# A nanobody against a Moraxella plasmid stabilisation system protein

Let's begin with a phenylalanine. It is the only aromatic residue in our site, and it sits on a helix beside an aspartate, near a stretch rich in leucine and alanine. Our target is a plasmid stabilisation system protein from Moraxella, possibly just one domain of it, and our binder is a nanobody.

Here is the target: MPQLKLSQNAVANLAELDLSAAALDKLSKAFDLVCVFPNAGQLSERAKEQGENMREKSVRVGKRGYSFLYYHNQNHDEIVVLAVKASRQNIFNILD

And here is the starting binder: EVQLVESGGGLVQAGGSLRLSCVASGITLSDSGNAWYRQPPGNERDWVATIYEDKPNYADSVKGRFTVSRDNAKNTLYLQMNSLEPEDTATYYCWDFNNRIWGQGTLVTVSS

This is the structural model for those sequences.
Amino acid sequence: MPQLKLSQNAVANLAELDLSAAALDKLSKAFDLVCVFPNAGQLSERAKEQGENMREKSVRVGKRGYSFLYYHNQNHDEIVVLAVKASRQNIFNILD
Amino acid sequence: EVQLVESGGGLVQAGGSLRLSCVASGITLSDSGNAWYRQPPGNERDWVATIYEDKPNYADSVKGRFTVSRDNAKNTLYLQMNSLEPEDTATYYCWDFNNRIWGQGTLVTVSS
């Protein structure tokens, strides 16, 4: 099972988001999920264009949404979280 | 073993001050971002302050009264709380973003 790594950018994002304790817990559980299932997130639009293995996973906490960008570094058996953001999008609007 | 241990809580009168400490073992705080949260009786655990790369950030309700700081040599996170109000009564927890762990909490009671 890959080890989870947060990049310095991801830590900075988390520190700036004013996360509730519930949001921290749900994000932490989602980080664990992608360690168990590295392909659980959707392949990001950048990865689709460039053939890279970057994925995005969304997390809902009440009426608020968050998402994080990650990739599986297979050479070191790591899941690396690159960024975290708040999300307010309707999924259908984003896909088009 | 990895743990965060808070201390410094107690009973204080409104207008008073307290300094909370959070000592880390098994992890290094300076590699991470760290935060204080608090849980008032019967309520949700709320964000208080975060420090990352020596840059603090605060909830509006505590700005100007609370100061978060870190002593990397002692692997300790601090919260200096001044001008305490009864609404500051809560159990205070520290959090480490890299390791995603909570401390056990320290109770602060502010009497009027």

No experiment stands behind these structures or binding outcomes; all are predictions. Numbering runs sequentially along each chain, without an antibody scheme.

That phenylalanine is target F31. The binder's CDR3 reaches it with R100, which also lies against target L4, hydrogen-bonds to S28 and forms a salt bridge with D32. Binder F97 covers target L14, A15 and L24. From CDR2, T50 touches target A15, while Y52 hydrogen-bonds to Q8 and rests on V11 and A12. Framework residues meet the target from D18 to L24.

Each mutant is built on, and compared with, the best design so far, which we'll call the template.

## S32T+N57L

We score S32T+N57L, and the predicted verdict is a loss. In CDR1, S32 grazes target V11, whereas threonine finds no stable contact. In CDR2, leucine 57 trades light contact with target A15 and D18 for a place against E16, whose charge it cannot complement. Binder Y52 gains a hydrogen bond to E16 but loses V11 and its bond to the Q8 backbone. Either mutation could be responsible.

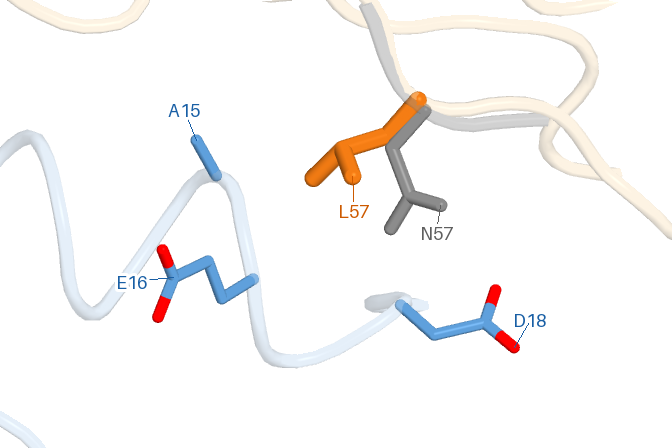
N57L beside target A15, E16 and D18, with the old side chain gray, the new one orange and the target's residues blue. Dashes in these pictures mark polar contacts in a single prediction; the text follows the consensus of the predictions, so the two can differ.

## G33N+T50D

Introducing G33N+T50D sharply decreases predicted affinity. The mutant has no reliable placement, so we have no new contacts to read. In the template, CDR1's G33 is just within reach of target V11, and T50 lies against A15. Perhaps these nonpolar neighbours make poor company for an amide and a charge.

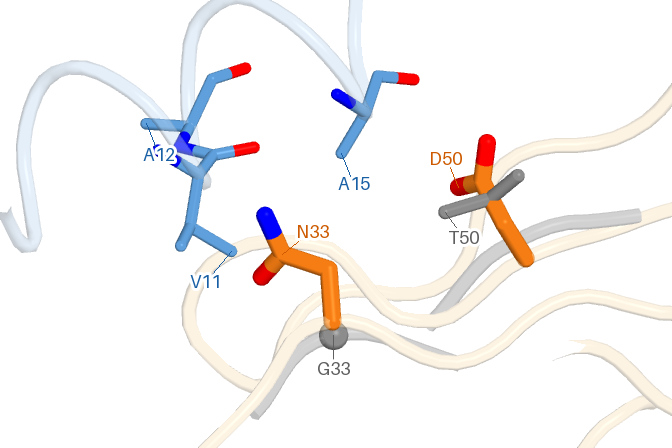
G33N+T50D laid onto the earlier design's pose, with target V11, A12 and A15.

## G33K+Y52F

With G33K+Y52F, the binder likely ranks far below the template, and its position on the target is again uncertain. Phenylalanine lacks the hydroxyl that Y52 can offer target Q8, and lysine brings a long, charged chain near V11. We cannot separate the two effects.

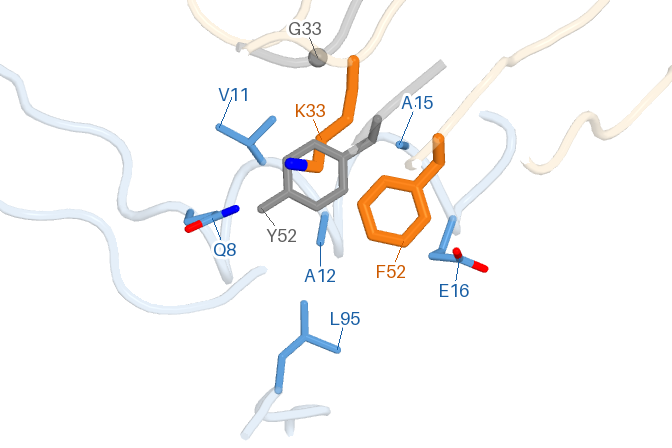
Y52F+G33K with target Q8, V11, A12, A15, E16 and L95.

## T50I+N57D

For T50I+N57D, the computed verdict is a large loss. No trustworthy pose emerges. Isoleucine adds bulk where threonine already meets target A15, and aspartate puts a negative charge near target D18. Crowding and repulsion are both plausible.

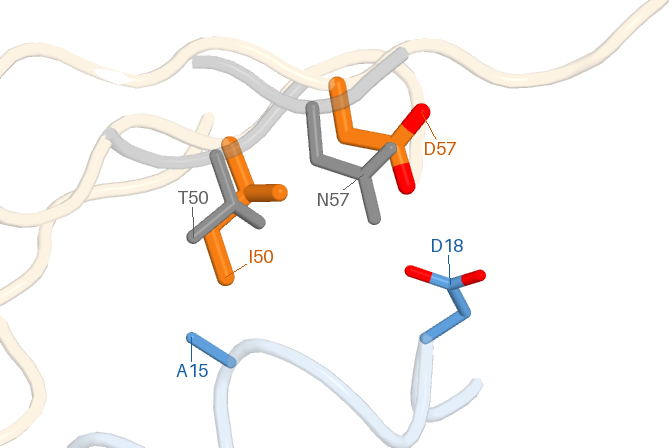
T50I+N57D with target A15 and D18.

## N57R

Introducing N57R increases predicted affinity. Where asparagine only skims target A15 and D18, arginine lies along E16 and forms salt bridges with both E16 and D18. A long, positive side chain appears to suit this acidic patch, which would also fit the poorer showing of the leucine and aspartate mutants. We carry N57R forward as the new template.

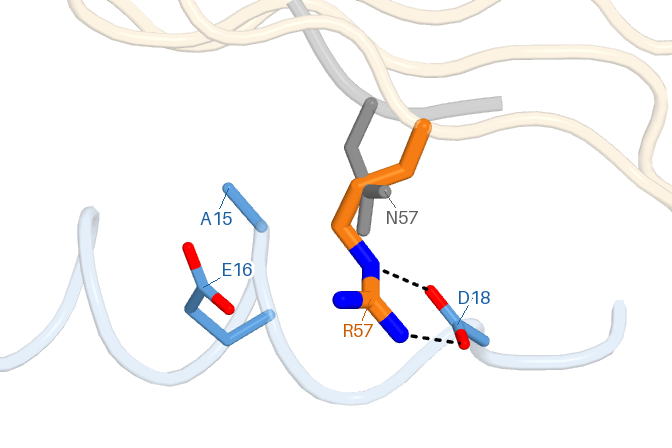
N57R with target A15, E16 and D18.

## Y52I+R100N

With Y52I+R100N, the binder is expected to fall far below the template. It cannot be placed with confidence. Isoleucine 52 has no side-chain group to hydrogen-bond with target Q8, and asparagine 100 has neither the reach nor the charge that arginine uses at F31 and D32. Both ends of the site are disturbed at once.

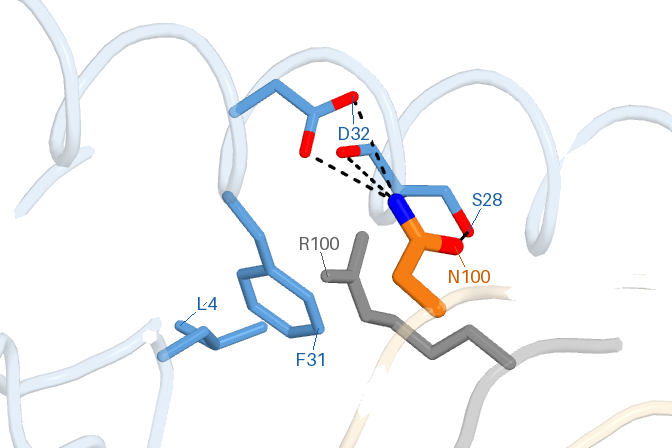
R100N with target L4, S28, F31 and D32.

## G33V

G33V comes out as a predicted loss. Valine settles against target V11 and A15, and binder N98 and R100 pick up V11 and L6, respectively. But binder Y52 loses its packing against V11 and A15, and R100 sits less snugly on S28. The branched side chain seems to win its contacts at a neighbour's expense, suggesting that room here is limited.

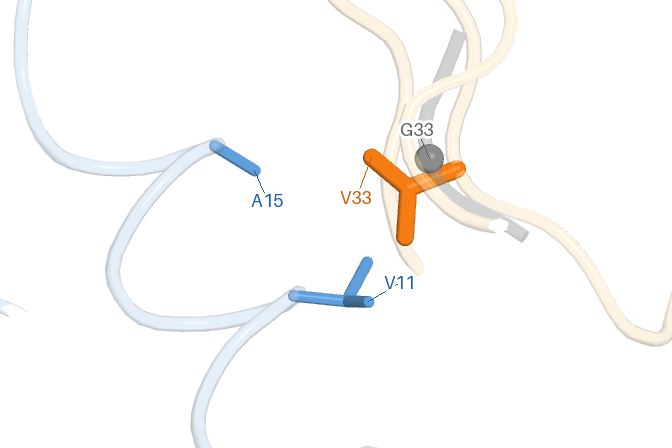
G33V with target V11 and A15.

## Y52W+R100K

Introducing Y52W+R100K greatly lowers modelled affinity. Tryptophan keeps target A12 and A15 and reaches target L95, but gives up V11 and the hydrogen bond to Q8. Lysine preserves much of arginine's role, including the D32 salt bridge, yet loses the hydrogen bonds to S28. Keeping the charge is not enough in this pair.

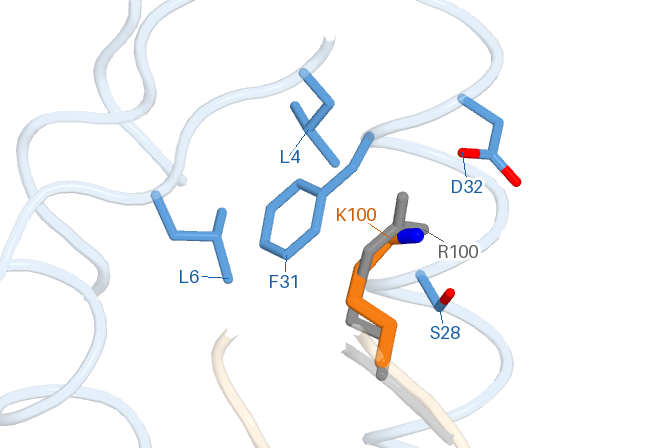
R100K with target L4, L6, S28, F31 and D32.

## N98G+R100Y

With N98G+R100Y, the binder probably ranks well below the template. At CDR3 position 98, glycine brushes target L6 and V11 much as asparagine does. Tyrosine 100 nestles among target L6, L27, S28 and F31 and hydrogen-bonds to the L24 backbone. That sounds attractive, but the D32 salt bridge, the S28 hydrogen bonds and the L4 contact are gone. Glycine may also loosen the loop.

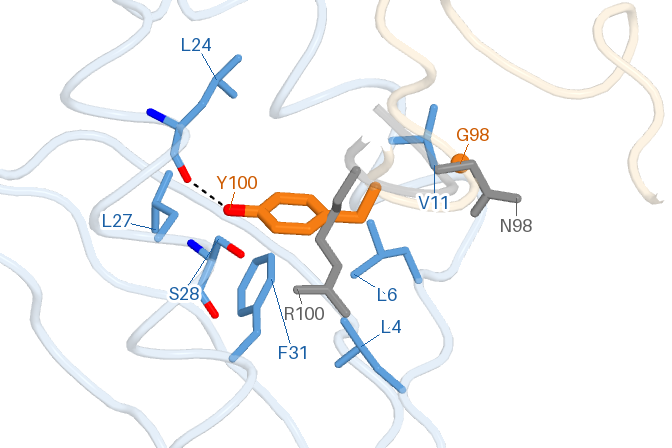
R100Y+N98G with target L4, L6, V11, L24, L27, S28 and F31.

## F97I+R100K

We score F97I+R100K, and the prediction is a heavy loss. Isoleucine keeps target L14 and A15 and adds V11, but no longer reaches L24. This time lysine holds only S28 and F31, without hydrogen bonds or a salt bridge. Together, the mutations appear to weaken CDR3's grip on the helix running from L24 to D32.

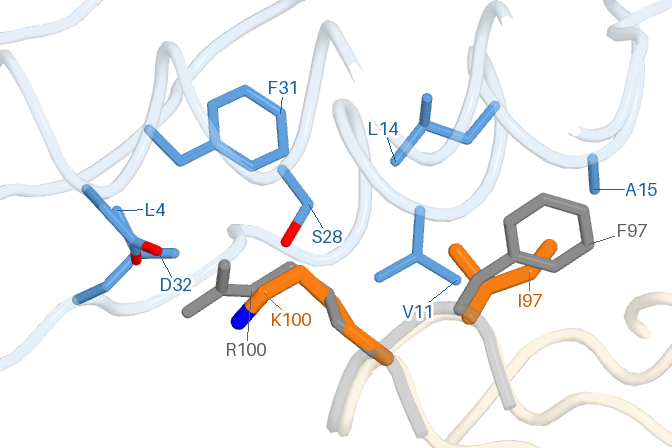
R100K+F97I with target L4, V11, L14, A15, S28, F31 and D32.

## T50Y+R100K

Introducing T50Y+R100K cuts predicted affinity steeply. We get no dependable model of the complex. A large ring replaces the threonine against target A15, while lysine removes the guanidinium group from beside S28 and D32. This pair alone cannot tell us which matters more.

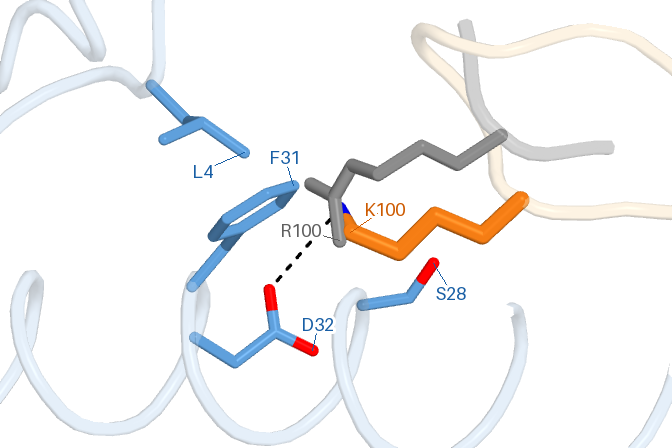
R100K with target L4, S28, F31 and D32.

## R100G

With R100G, the binder likely ranks far below the template. Glycine retains only a faint contact with target S28; the packing against L4 and F31, the hydrogen bonds and the D32 salt bridge all vanish. Here we finally isolate the position. Arginine seems valuable because it combines a long stalk for the nonpolar surface with a charged, hydrogen-bonding tip.

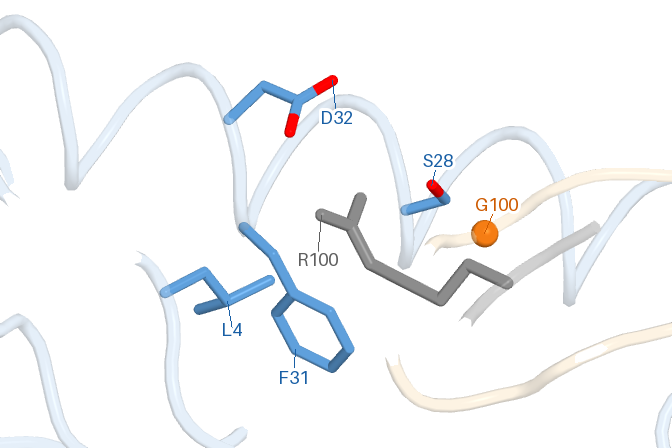
R100G with target L4, S28, F31 and D32.

## T50Y

For T50Y alone, the computed verdict is a large loss. Even with R100 intact, the binder finds no convincing pose. Threonine fits against target A15, and I infer that there is little space for a ring. Aspartate and isoleucine also fared badly here, though in pairs, so shape and charge may both matter.

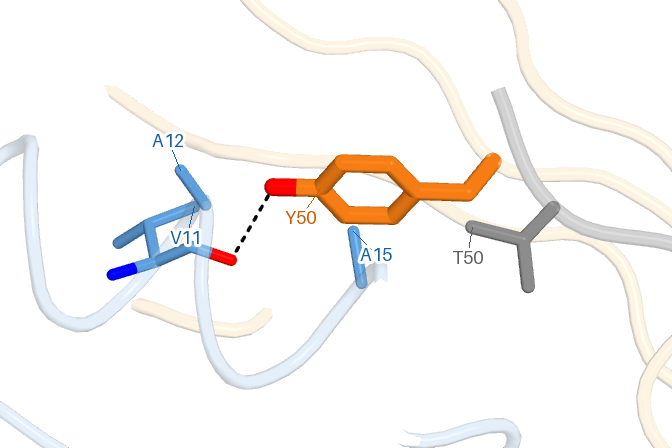
T50Y with target V11, A12 and A15.

## G33A+Y52H

Introducing G33A+Y52H raises predicted affinity. Alanine lightly touches target V11 and A15. Histidine keeps A12 and A15 but lets go of V11 and the Q8 hydrogen bond, and binder W47 loses target D18. The contacts don't explain the gain. A smaller ring may leave room for the added methyl group, but neither mutation is tested alone. Both join the template, so the Q8 bond is evidently dispensable in this setting.

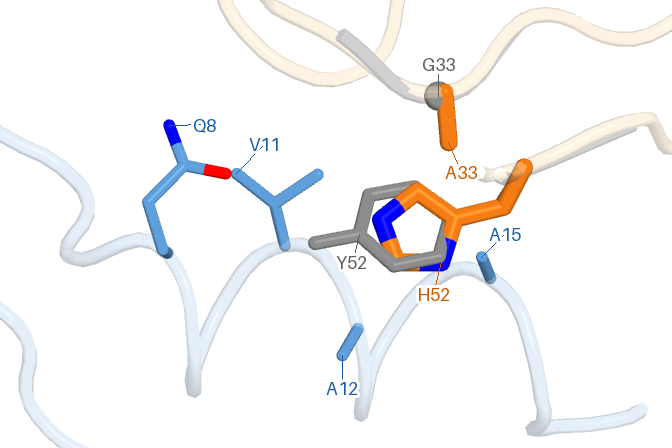
Y52H+G33A with target Q8, V11, A12 and A15.

## D54T+N98K

With D54T+N98K, the binder likely ranks above the template. CDR2 position 54 has no lasting target contact before or after. Lysine 98 rests against target V11, where asparagine only brushes L6 and V11. The pair also makes the binder more positive, which might help near an acidic site, though no new salt bridge appears. We keep both without crediting either alone.

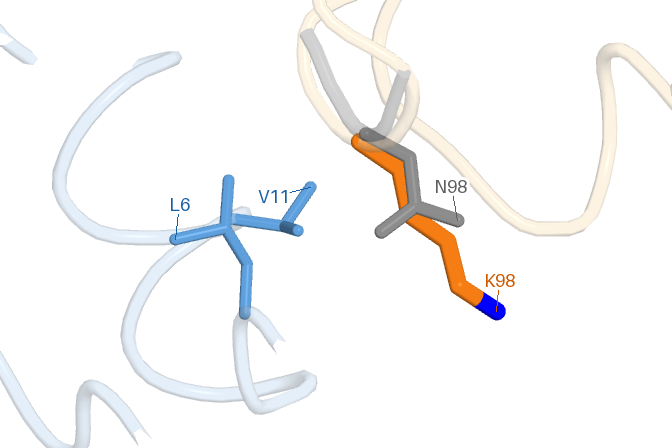
N98K with target L6 and V11.

## F97I+R100D

F97I+R100D comes out as a large predicted loss. Isoleucine again drops target L24. Aspartate keeps only a glancing contact with S28 and brings a like charge toward D32. The disruption spreads to the framework, where binder Y37 loses target S20 and A21, and R45 loses A21.

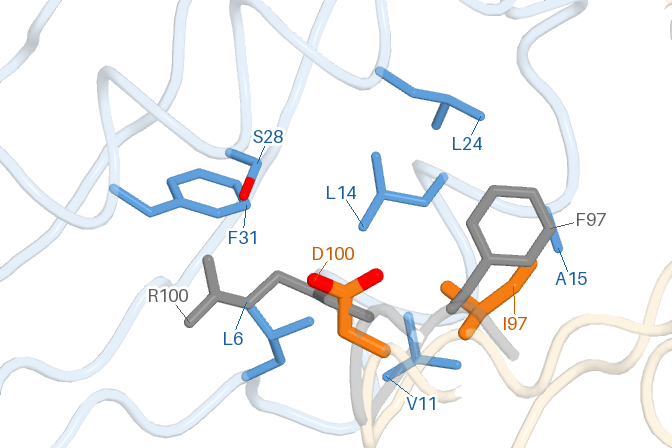
F97I+R100D with target L6, V11, L14, A15, L24, S28 and F31.

## What this target wants

Our best design carries G33A+Y52H+D54T+N57R+N98K. It is predicted to bind far better than the start, with a confidently modelled interface.

Here is its sequence: EVQLVESGGGLVQAGGSLRLSCVASGITLSDSANAWYRQPPGNERDWVATIHETKPRYADSVKGRFTVSRDNAKNTLYLQMNSLEPEDTATYYCWDFKNRIWGQGTLVTVSS

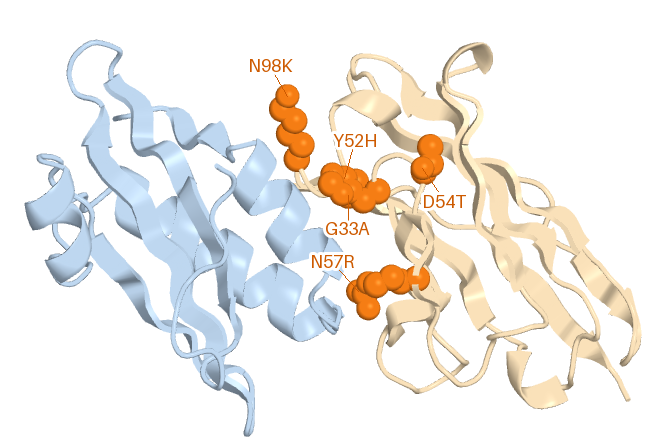
The final complex, with the target pale blue, the binder pale orange and side chains that differ from the start as orange spheres.

So what do the predictions favor? First, an arginine at each acidic end of the site. Binder R100 spans target L4, S28, F31 and D32, and every mutant replacing it fares far worse. Binder R57 ends up against target E16, salt-bridged to D18 and hydrogen-bonded to the backbones of A15 and L17.

Between them, the predictions favor keeping aromatic cover. Binder F97 lies across target L14, A15 and L24, although its replacement is tested only alongside changes at 100. Binder Y37, W95 and W102 also gather around L24, with Y37 bonding to the L19 backbone; these are never varied.

Around target V11, A12 and A15, they favor a close fit: threonine at binder position 50, and alanine at 33 paired with histidine at 52. Lysine at 98, paired with threonine at 54, adds packing against V11. They argue against bulk at 33 or 50, negative charge facing the acidic patches, and new contacts that displace useful ones.